Client: My target is a DUF6950 domain-containing protein, or one domain of it: MGLDSALLSFLAAQERKNWDPATLNCMLFPAAWAIWLGHRDPVENWRGAFASEAEYLAIVRAAGGCVPLMEAAAARINARALAVPVCGAVGVIGSPNNPERQFGAIFDGSRWLVRFTNRIGSMAARPLAIWSI

The starting design is an 80-residue minibinder: MTLEEIKQVLRDLLHLIGYPPVEEIYLEGNKLIARHKSYPVIFHIRDGIAGFWDEDLGLLALDPEKDLYVFRYISKEEFN

Computed backbone of the complex, before any changes:
Amino acid sequence: MGLDSALLSFLAAQERKNWDPATLNCMLFPAAWAIWLGHRDPVENWRGAFASEAEYLAIVRAAGGCVPLMEAAAARINARALAVPVCGAVGVIGSPNNPERQFGAIFDGSRWLVRFTNRIGSMAARPLAIWSI
Amino acid sequence: MTLEEIKQVLRDLLHLIGYPPVEEIYLEGNKLIARHKSYPVIFHIRDGIAGFWDEDLGLLALDPEKDLYVFRYISKEEFN
């Protein structure tokens, strides 16, 4: 299965899931993609660490944003940092100044995909950090 | 997309980017107005695309025909 086909299958599977604050956040969407590709769970240490969006945001604030959290996750699977995204890359996009407005995303070759409560959408927000996985 | 589907997309977007819960969304002329108490977020509709300028993230635009959120880095002058 090629990378484009694997990503399409993964996205179809994610679209069927209901929203769950324990599973829906900036780290869990890209982490699910990493697991789909056969990596060990890059966010195992954070699973069960929160049951609400407020608890998630507290973790983000304590870390100083989604970028530091994603850097730690990327290191657990030895993901390589990129300057420019490729299809299947993961990243953090959004505000460089407001850590609560940073979003974990997957690049589909053209657009950054982000998990919303009821759907997967695309955003053209500023990339802050990018990794190959 | 129906108007009600567009409203739900707007609720999801505003929630994701940290705006307060929206109490109502209604269409008024060429504007989609999302209210939280007395402080509205106003999306201006031009050529079928609803747009709102966010000081931090730039232009937030919804293209209902493509079923996607679009943040576009354009100047505030170009948006207006």
């Amino acid at each position: 299965m090629g990378l484009d086909s694997a990503l399409l299958s993964f996205l179809a599977a994610q679209e069927r899931k209901n929203w769950d604050p324990a599973t829906l956040n900036c780290m869990l969407f890209p982490a699910a993609w990493a697991i789909w590709l056969g990596h060990r769970d890059p966010v195992e240490n954070w699973r069960g660490a929160f049951a609400s969006e407020a608890e998630y945001l507290a973790i983000v604030r304590a870390a100083g944003g989604c970028v530091p959290l994603m850097e730690a996750a990327a290191a657990r699977i030895n993901a390589r940092a990129l300057a420019v995204p490729v299809c299947g890359a993961v990243g953090v996009i959004g505000s460089p100044n407001n850590p609560e407005r940073q979003f974990g995303a997957i690049f589909d070759g053209s657009r950054w995909l982000v998990r919303f409560t009821n759907r997967i959408g695309s955003m053209a927000a500023r990339p802050l950090a990018i990794w190959s996985i | 997309m129906t108007l009600e589907e567009i409203k739900q997309v707007l609720r999801d977007l505003l929630h994701l980017i940290g705006y307060p819960p929206v109490e109502e969304i209604y269409l008024e002329g060429n504007k989609l107005i999302a209210r939280h108490k007395s402080y509205p977020v106003i999306f201006h509709i031009r050529d079928g695309i609803a747009g709102f300028w966010d000081e931090d993230l730039g232009l937030l635009a919804l293209d209902p025909e493509k079923d996607l959120y679009v943040f576009r880095y354009i100047s505030k002058e170009e948006f207006n």

Where do they meet?

Consultant: The binder's first helix lies against target F103 and F116, and its sixth strand reaches target M123 and A125. Around this nonpolar patch, binder D54 and D56 form salt bridges with target R101, and binder D67 with target R119. All structures and outcomes here are computed from a structural model and remain unverified by measurement.

Client: What does the first candidate, D12Q+D67W in the binder, do?

Consultant: D12 rests against target F116, and D67 pairs with target R119. Computed binding goes down, so the start remains the parent sequence. The candidate has no reliable placement on the target. Losing the salt bridge may contribute, but the two replacements cannot be separated here.

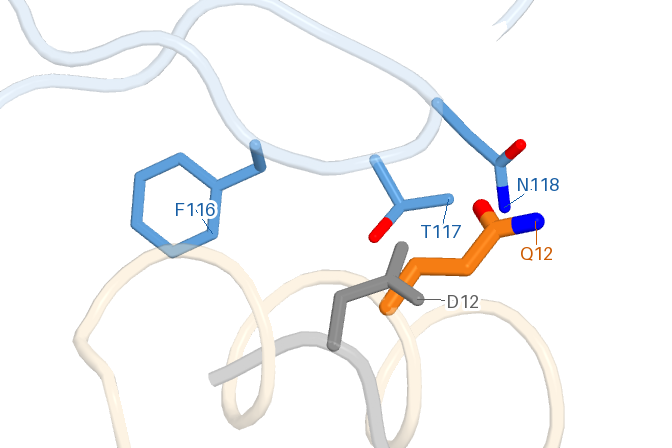
D12Q near target F116, T117 and N118, with the old side chain gray, the new one orange and target residues blue. Only one of the repeated predictions is pictured each time, with dashes for its possible hydrogen bonds; some don't hold up in repeat predictions, and the text doesn't count them.

Client: What about Y69F+F71L?

Consultant: Both sit in the sixth strand, Y69 against target F116 and F71 against target M123 and A125. This candidate comes out ahead in the prediction and becomes the parent sequence. F69 touches target F116 and M123, and its backbone hydrogen-bonds to those of target S122 and A124. L71 meets target G94 and A125 and also bonds to the A124 backbone, while binder L16 loses target M123. Better pairing of the strands probably explains the gain, though neither replacement can take the credit alone.

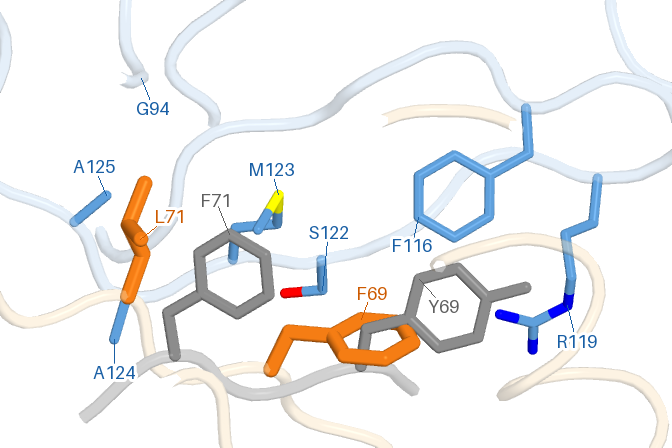
Y69F+F71L beside target G94, F116 and S122 through A125.

Client: And D54G+F69W?

Consultant: D54 pairs with target R101, while F69 lies against target F116 and M123. The candidate scores far below the parent sequence, with no dependable bound arrangement. Glycine removes a charge and may loosen the fourth strand, and tryptophan may be too bulky. Either could be responsible.

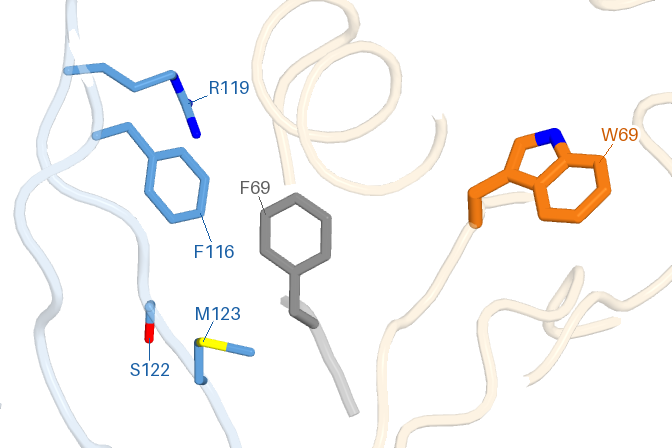
F69W near target F116, R119, S122 and M123.

Client: How does V9A fare?

Consultant: V9, in the first helix, presses against target R119. Computed binding goes up sharply, and V9A joins the parent sequence. Alanine only grazes that arginine, and binder D56 now bonds to target S95 through backbone. The smaller side chain may leave target R119 more room beside binder D67, but the contacts alone do not explain so large a gain.

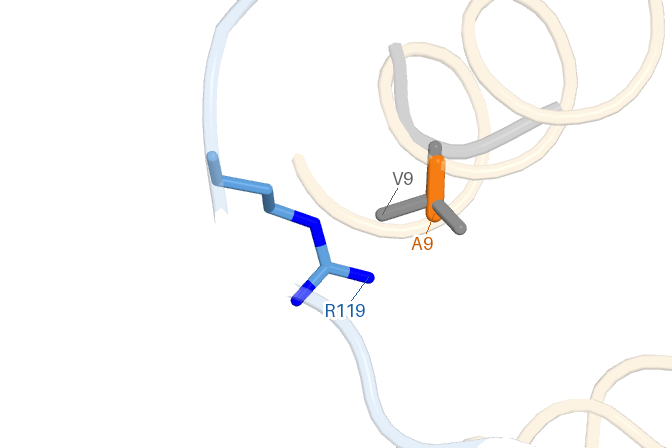
V9A beside target R119.

Client: What happens with F69L?

Consultant: The F69 ring contacts target F116 and M123, beside the paired backbones. The replacement is computed to be strongly unfavorable, and the binder is no longer placed with confidence. Leucine is also nonpolar, so the position seems to need the shape or flat face of a ring as well.

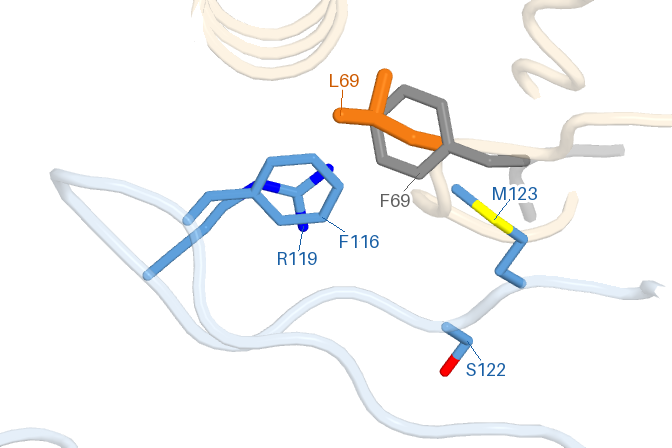
F69L near target F116, R119, S122 and M123.

Client: And F69Y?

Consultant: This adds a hydroxyl to the ring touching target F116 and M123, restoring the starting residue. It comes out far behind in the prediction. Tyrosine keeps target F116 but stops packing against M123, and its backbone bonds to target S122 and M123 instead of S122 and A124. Binder Y73 also loses its bond to target N97. The hydroxyl probably fits poorly here and disturbs the strand pairing.

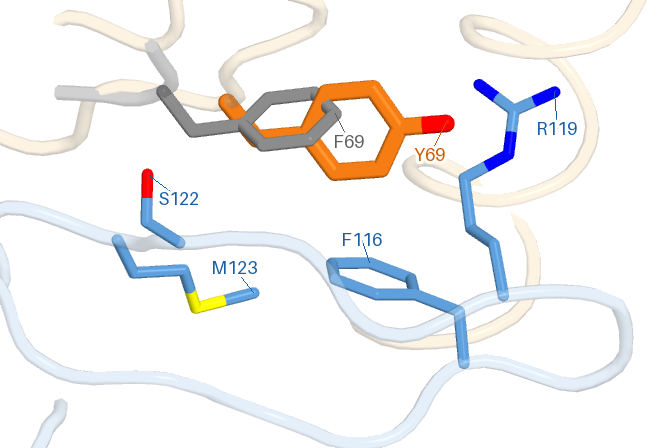
F69Y near target F116, R119, S122 and M123.

Client: What does Y73N do?

Consultant: In the parent sequence, Y73 reaches from a loop to lie on target P96 and hydrogen-bond to target N97. Computed binding goes down steeply. Asparagine makes no lasting contact, and binder I17 and L57 lose target F103 and G94, respectively. It is probably too short to replace a residue that offers both a ring and a distant hydroxyl.

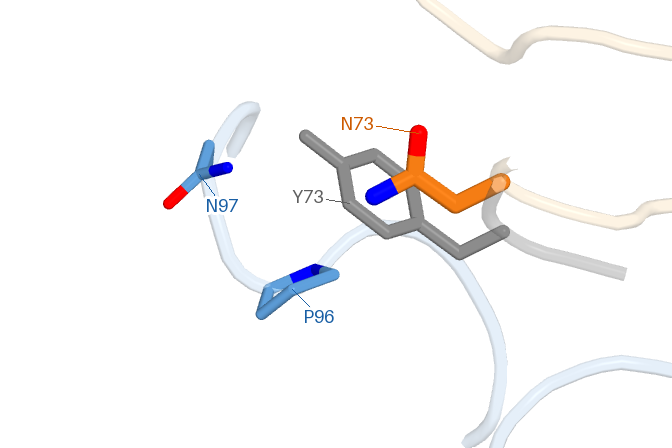
Y73N beside target P96 and N97.

Client: How about V70M?

Consultant: V70, in the sixth strand, just brushes target A124. The prediction is about level, so the parent sequence keeps valine. Methionine only skims target M123 and A124, suggesting that this side chain contributes little to the interface.

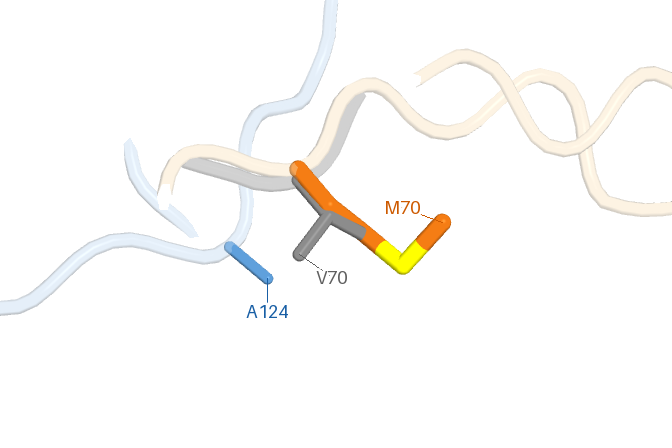
V70M beside target A124.

Client: What about D54W?

Consultant: D54 forms a salt bridge from the fourth strand to target R101. The candidate scores far below the parent sequence and has no trustworthy docking position. A large neutral ring cannot balance the arginine's charge and may crowd it too.

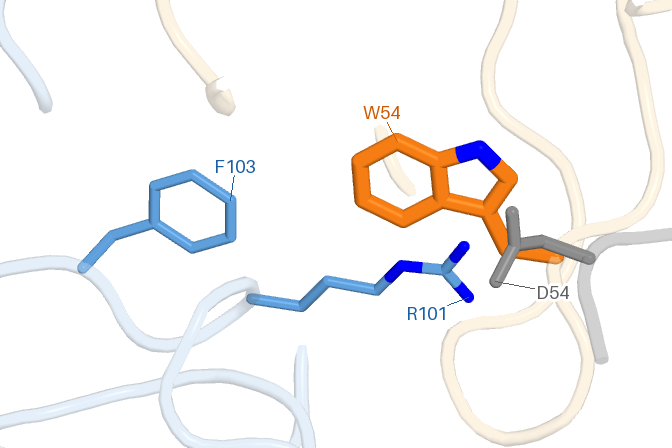
D54W near target R101 and F103.

Client: And F69Y+Y73N together?

Consultant: F69 contacts target F116 and M123, and Y73 contacts target P96 and N97. The pair is computed to be strongly unfavorable, as each is alone. Y69 retains only target F116 and a backbone bond to target S122, N73 finds no stable partner, and binder D56 loses target N98. Neither replacement appears to compensate for the other.

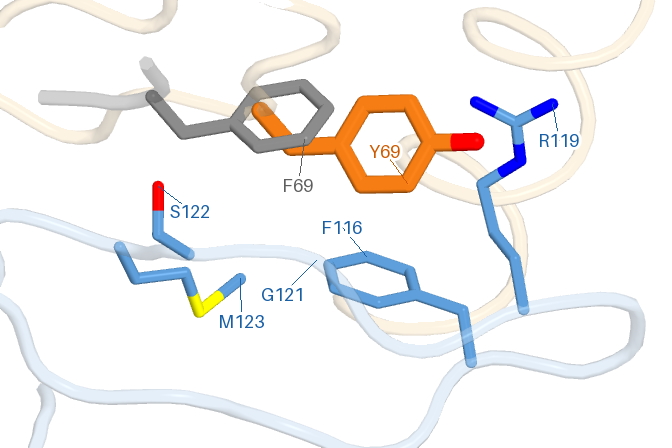
F69Y near target F116, R119, G121, S122 and M123.

Client: How does L68K compare?

Consultant: L68, in the sixth strand, nestles against target R111, S122, M123 and A124. The candidate comes out far behind in the prediction, and its placement is uncertain. Lysine likely gives up nonpolar packing while bringing a positive charge close to target R111.

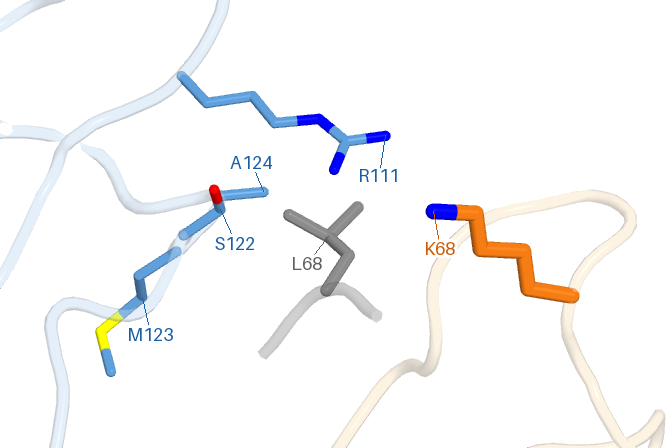
L68K beside target R111, S122, M123 and A124.

Client: What happens with L16H?

Consultant: L16 extends from the first helix onto target F103, V114 and F116. Computed binding goes down a long way. Histidine still meets both phenylalanines but misses the valine, and binder L68 and Y73 lose target A124 and P96, respectively. A flat, polar ring probably suits this oily hollow less well than branched leucine.

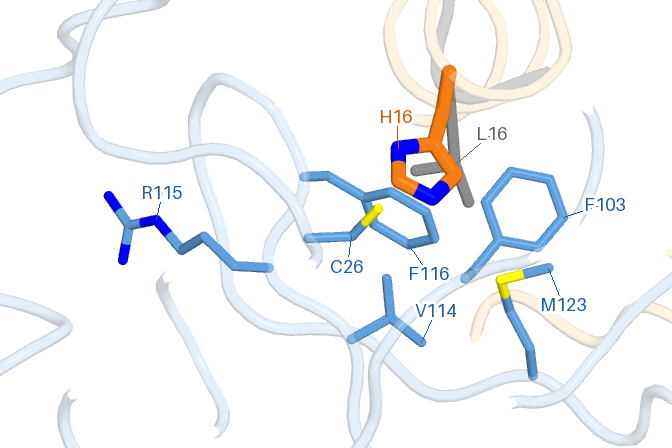
L16H among target residues including F103, V114, F116 and M123.

Client: What about F69E+V70H?

Consultant: F69 lies against target F116 and M123, while V70 lightly touches target A124. This candidate scores far below the parent sequence. Neither new residue holds a contact, and the binder shifts, with its L13 taking up target F116 as its D12 lets go. A charge facing the nonpolar patch is a plausible cause, although neither replacement is tried alone.

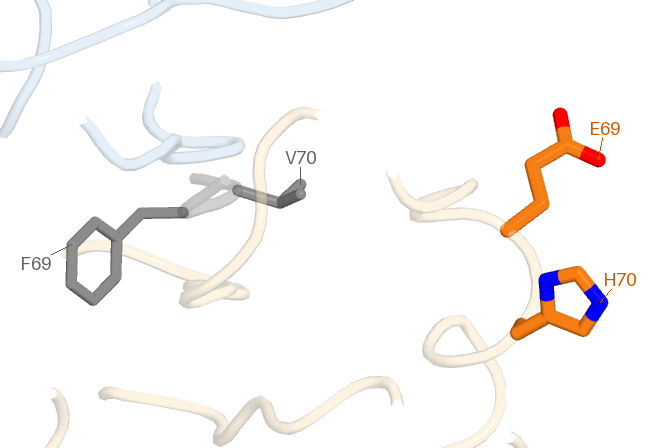
The binder replacements F69E+V70H in close-up.

Client: And L60V?

Consultant: L60 sits in the fifth strand and has no persistent contact with the target. Computed binding goes up, and L60V is carried into the parent sequence. Valine makes no stable contact either, while binder D56 loses its backbone bond to target S95 and its packing against target N98. These contacts do not explain the gain, which might arise within the binder's own fold.

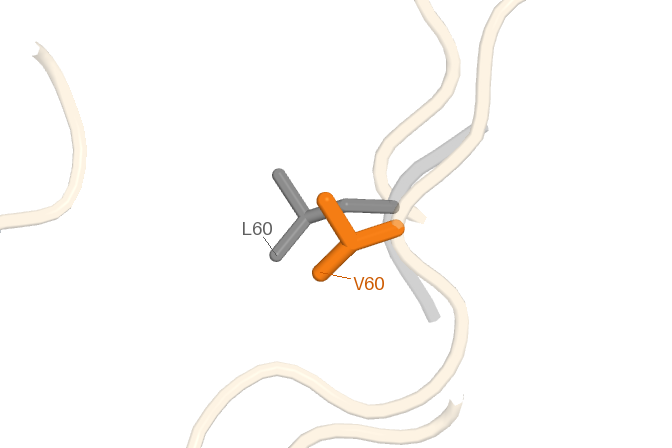
The binder replacement L60V in close-up.

Client: What does D54E do?

Consultant: D54 is paired with target R101. The candidate scores about even with the parent sequence, so aspartate stays. Glutamate preserves the salt bridge, and binder D56 regains those contacts with target S95 and N98. Negative charge appears to matter more here than exact length.

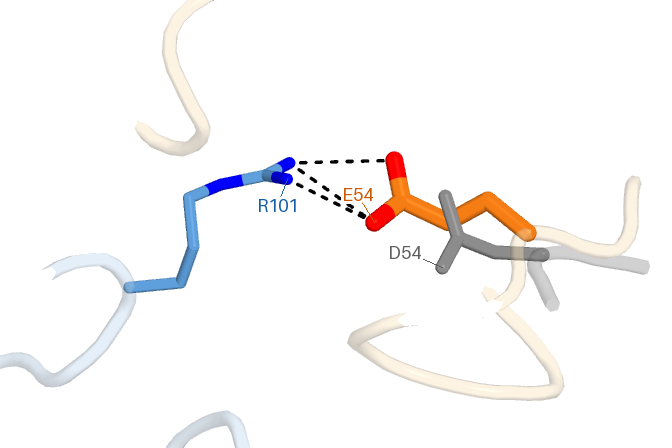
D54E beside target R101.

Client: How about D67W alone?

Consultant: D67 makes the sixth strand's salt bridge to target R119. The replacement is computed to be highly unfavorable, and no convincing complex emerges. With binder D12 untouched this time, the loss belongs to D67W, probably through the missing charge, the added bulk or both.

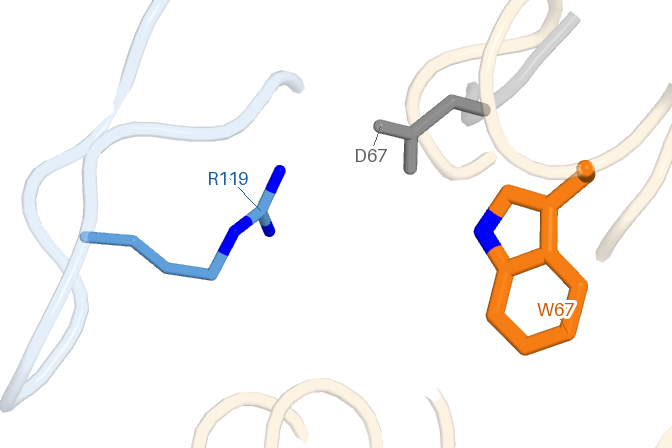
D67W beside target R119.

Client: And L71F?

Consultant: L71 now rests on target M123 and bonds to the backbone of target A124. Computed binding is essentially unchanged, and leucine stays. Phenylalanine keeps both interactions and adds target G94, F103 and A125, so wider contact need not bring a gain. Taken with F69Y, this suggests that Y69F supplies the benefit of Y69F+F71L.

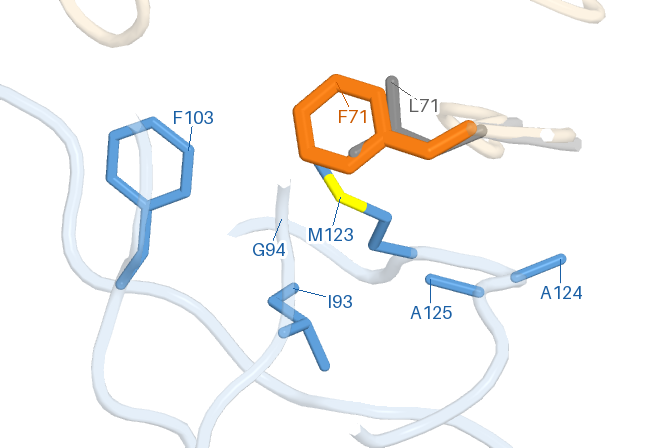
L71F among target residues including G94, F103, M123, A124 and A125.

Client: What does D54W do in the current parent sequence?

Consultant: D54 still pairs with target R101. The candidate again comes out far behind in the prediction, without a reliable bound position. The apparent need for an acid here persists with L60V present.

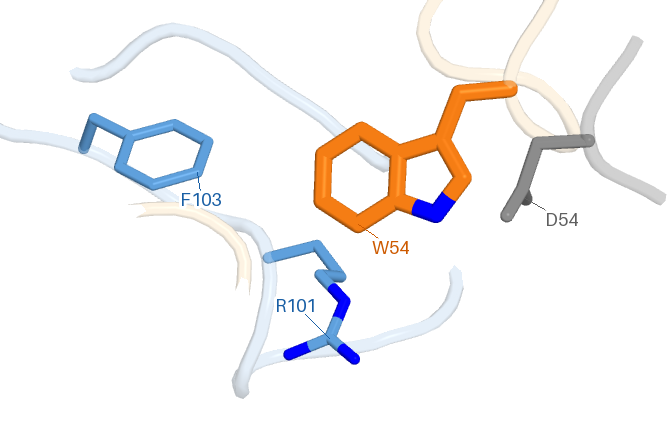
D54W beside target R101 and F103.

Client: Which design is best overall?

Consultant: The one carrying V9A+L60V+Y69F+F71L scores far above the start and has a confidently predicted interface. Its sequence is: MTLEEIKQALRDLLHLIGYPPVEEIYLEGNKLIARHKSYPVIFHIRDGIAGFWDEDLGLVALDPEKDLFVLRYISKEEFN

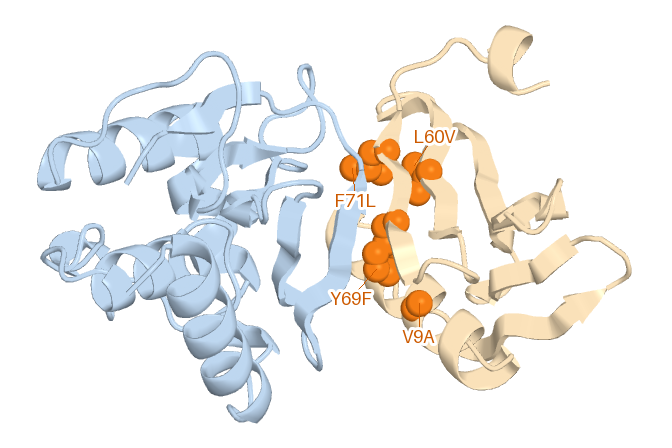
The whole final complex, with the target pale blue, the binder pale orange and the side chains that differ from the start as orange spheres.

Client: So what does this target want from a binder?

Consultant: The predictions favor a nonpolar center beside a strand that pairs with the backbone of target S122 and A124. They prefer phenylalanine at binder position 69 against target F116 and M123, leucine at 16 against target F103, V114 and F116, and leucine at 68 along the target strand. Around that center they favor aspartate or glutamate at binder position 54 for target R101, aspartate at 67 for target R119, and tyrosine at 73 reaching target N97.

Elsewhere in the binder, alanine is preferred to valine at 9, and valine to leucine at 60, for less certain reasons. Position 70 accepts valine or methionine, and 71 leucine or phenylalanine. The predictions argue against trading the acids at 54 or 67 for tryptophan, shortening 73 to asparagine, or putting polar or charged groups at 16, 68 or 69. At 69, even leucine or a single added hydroxyl carries a large computed cost.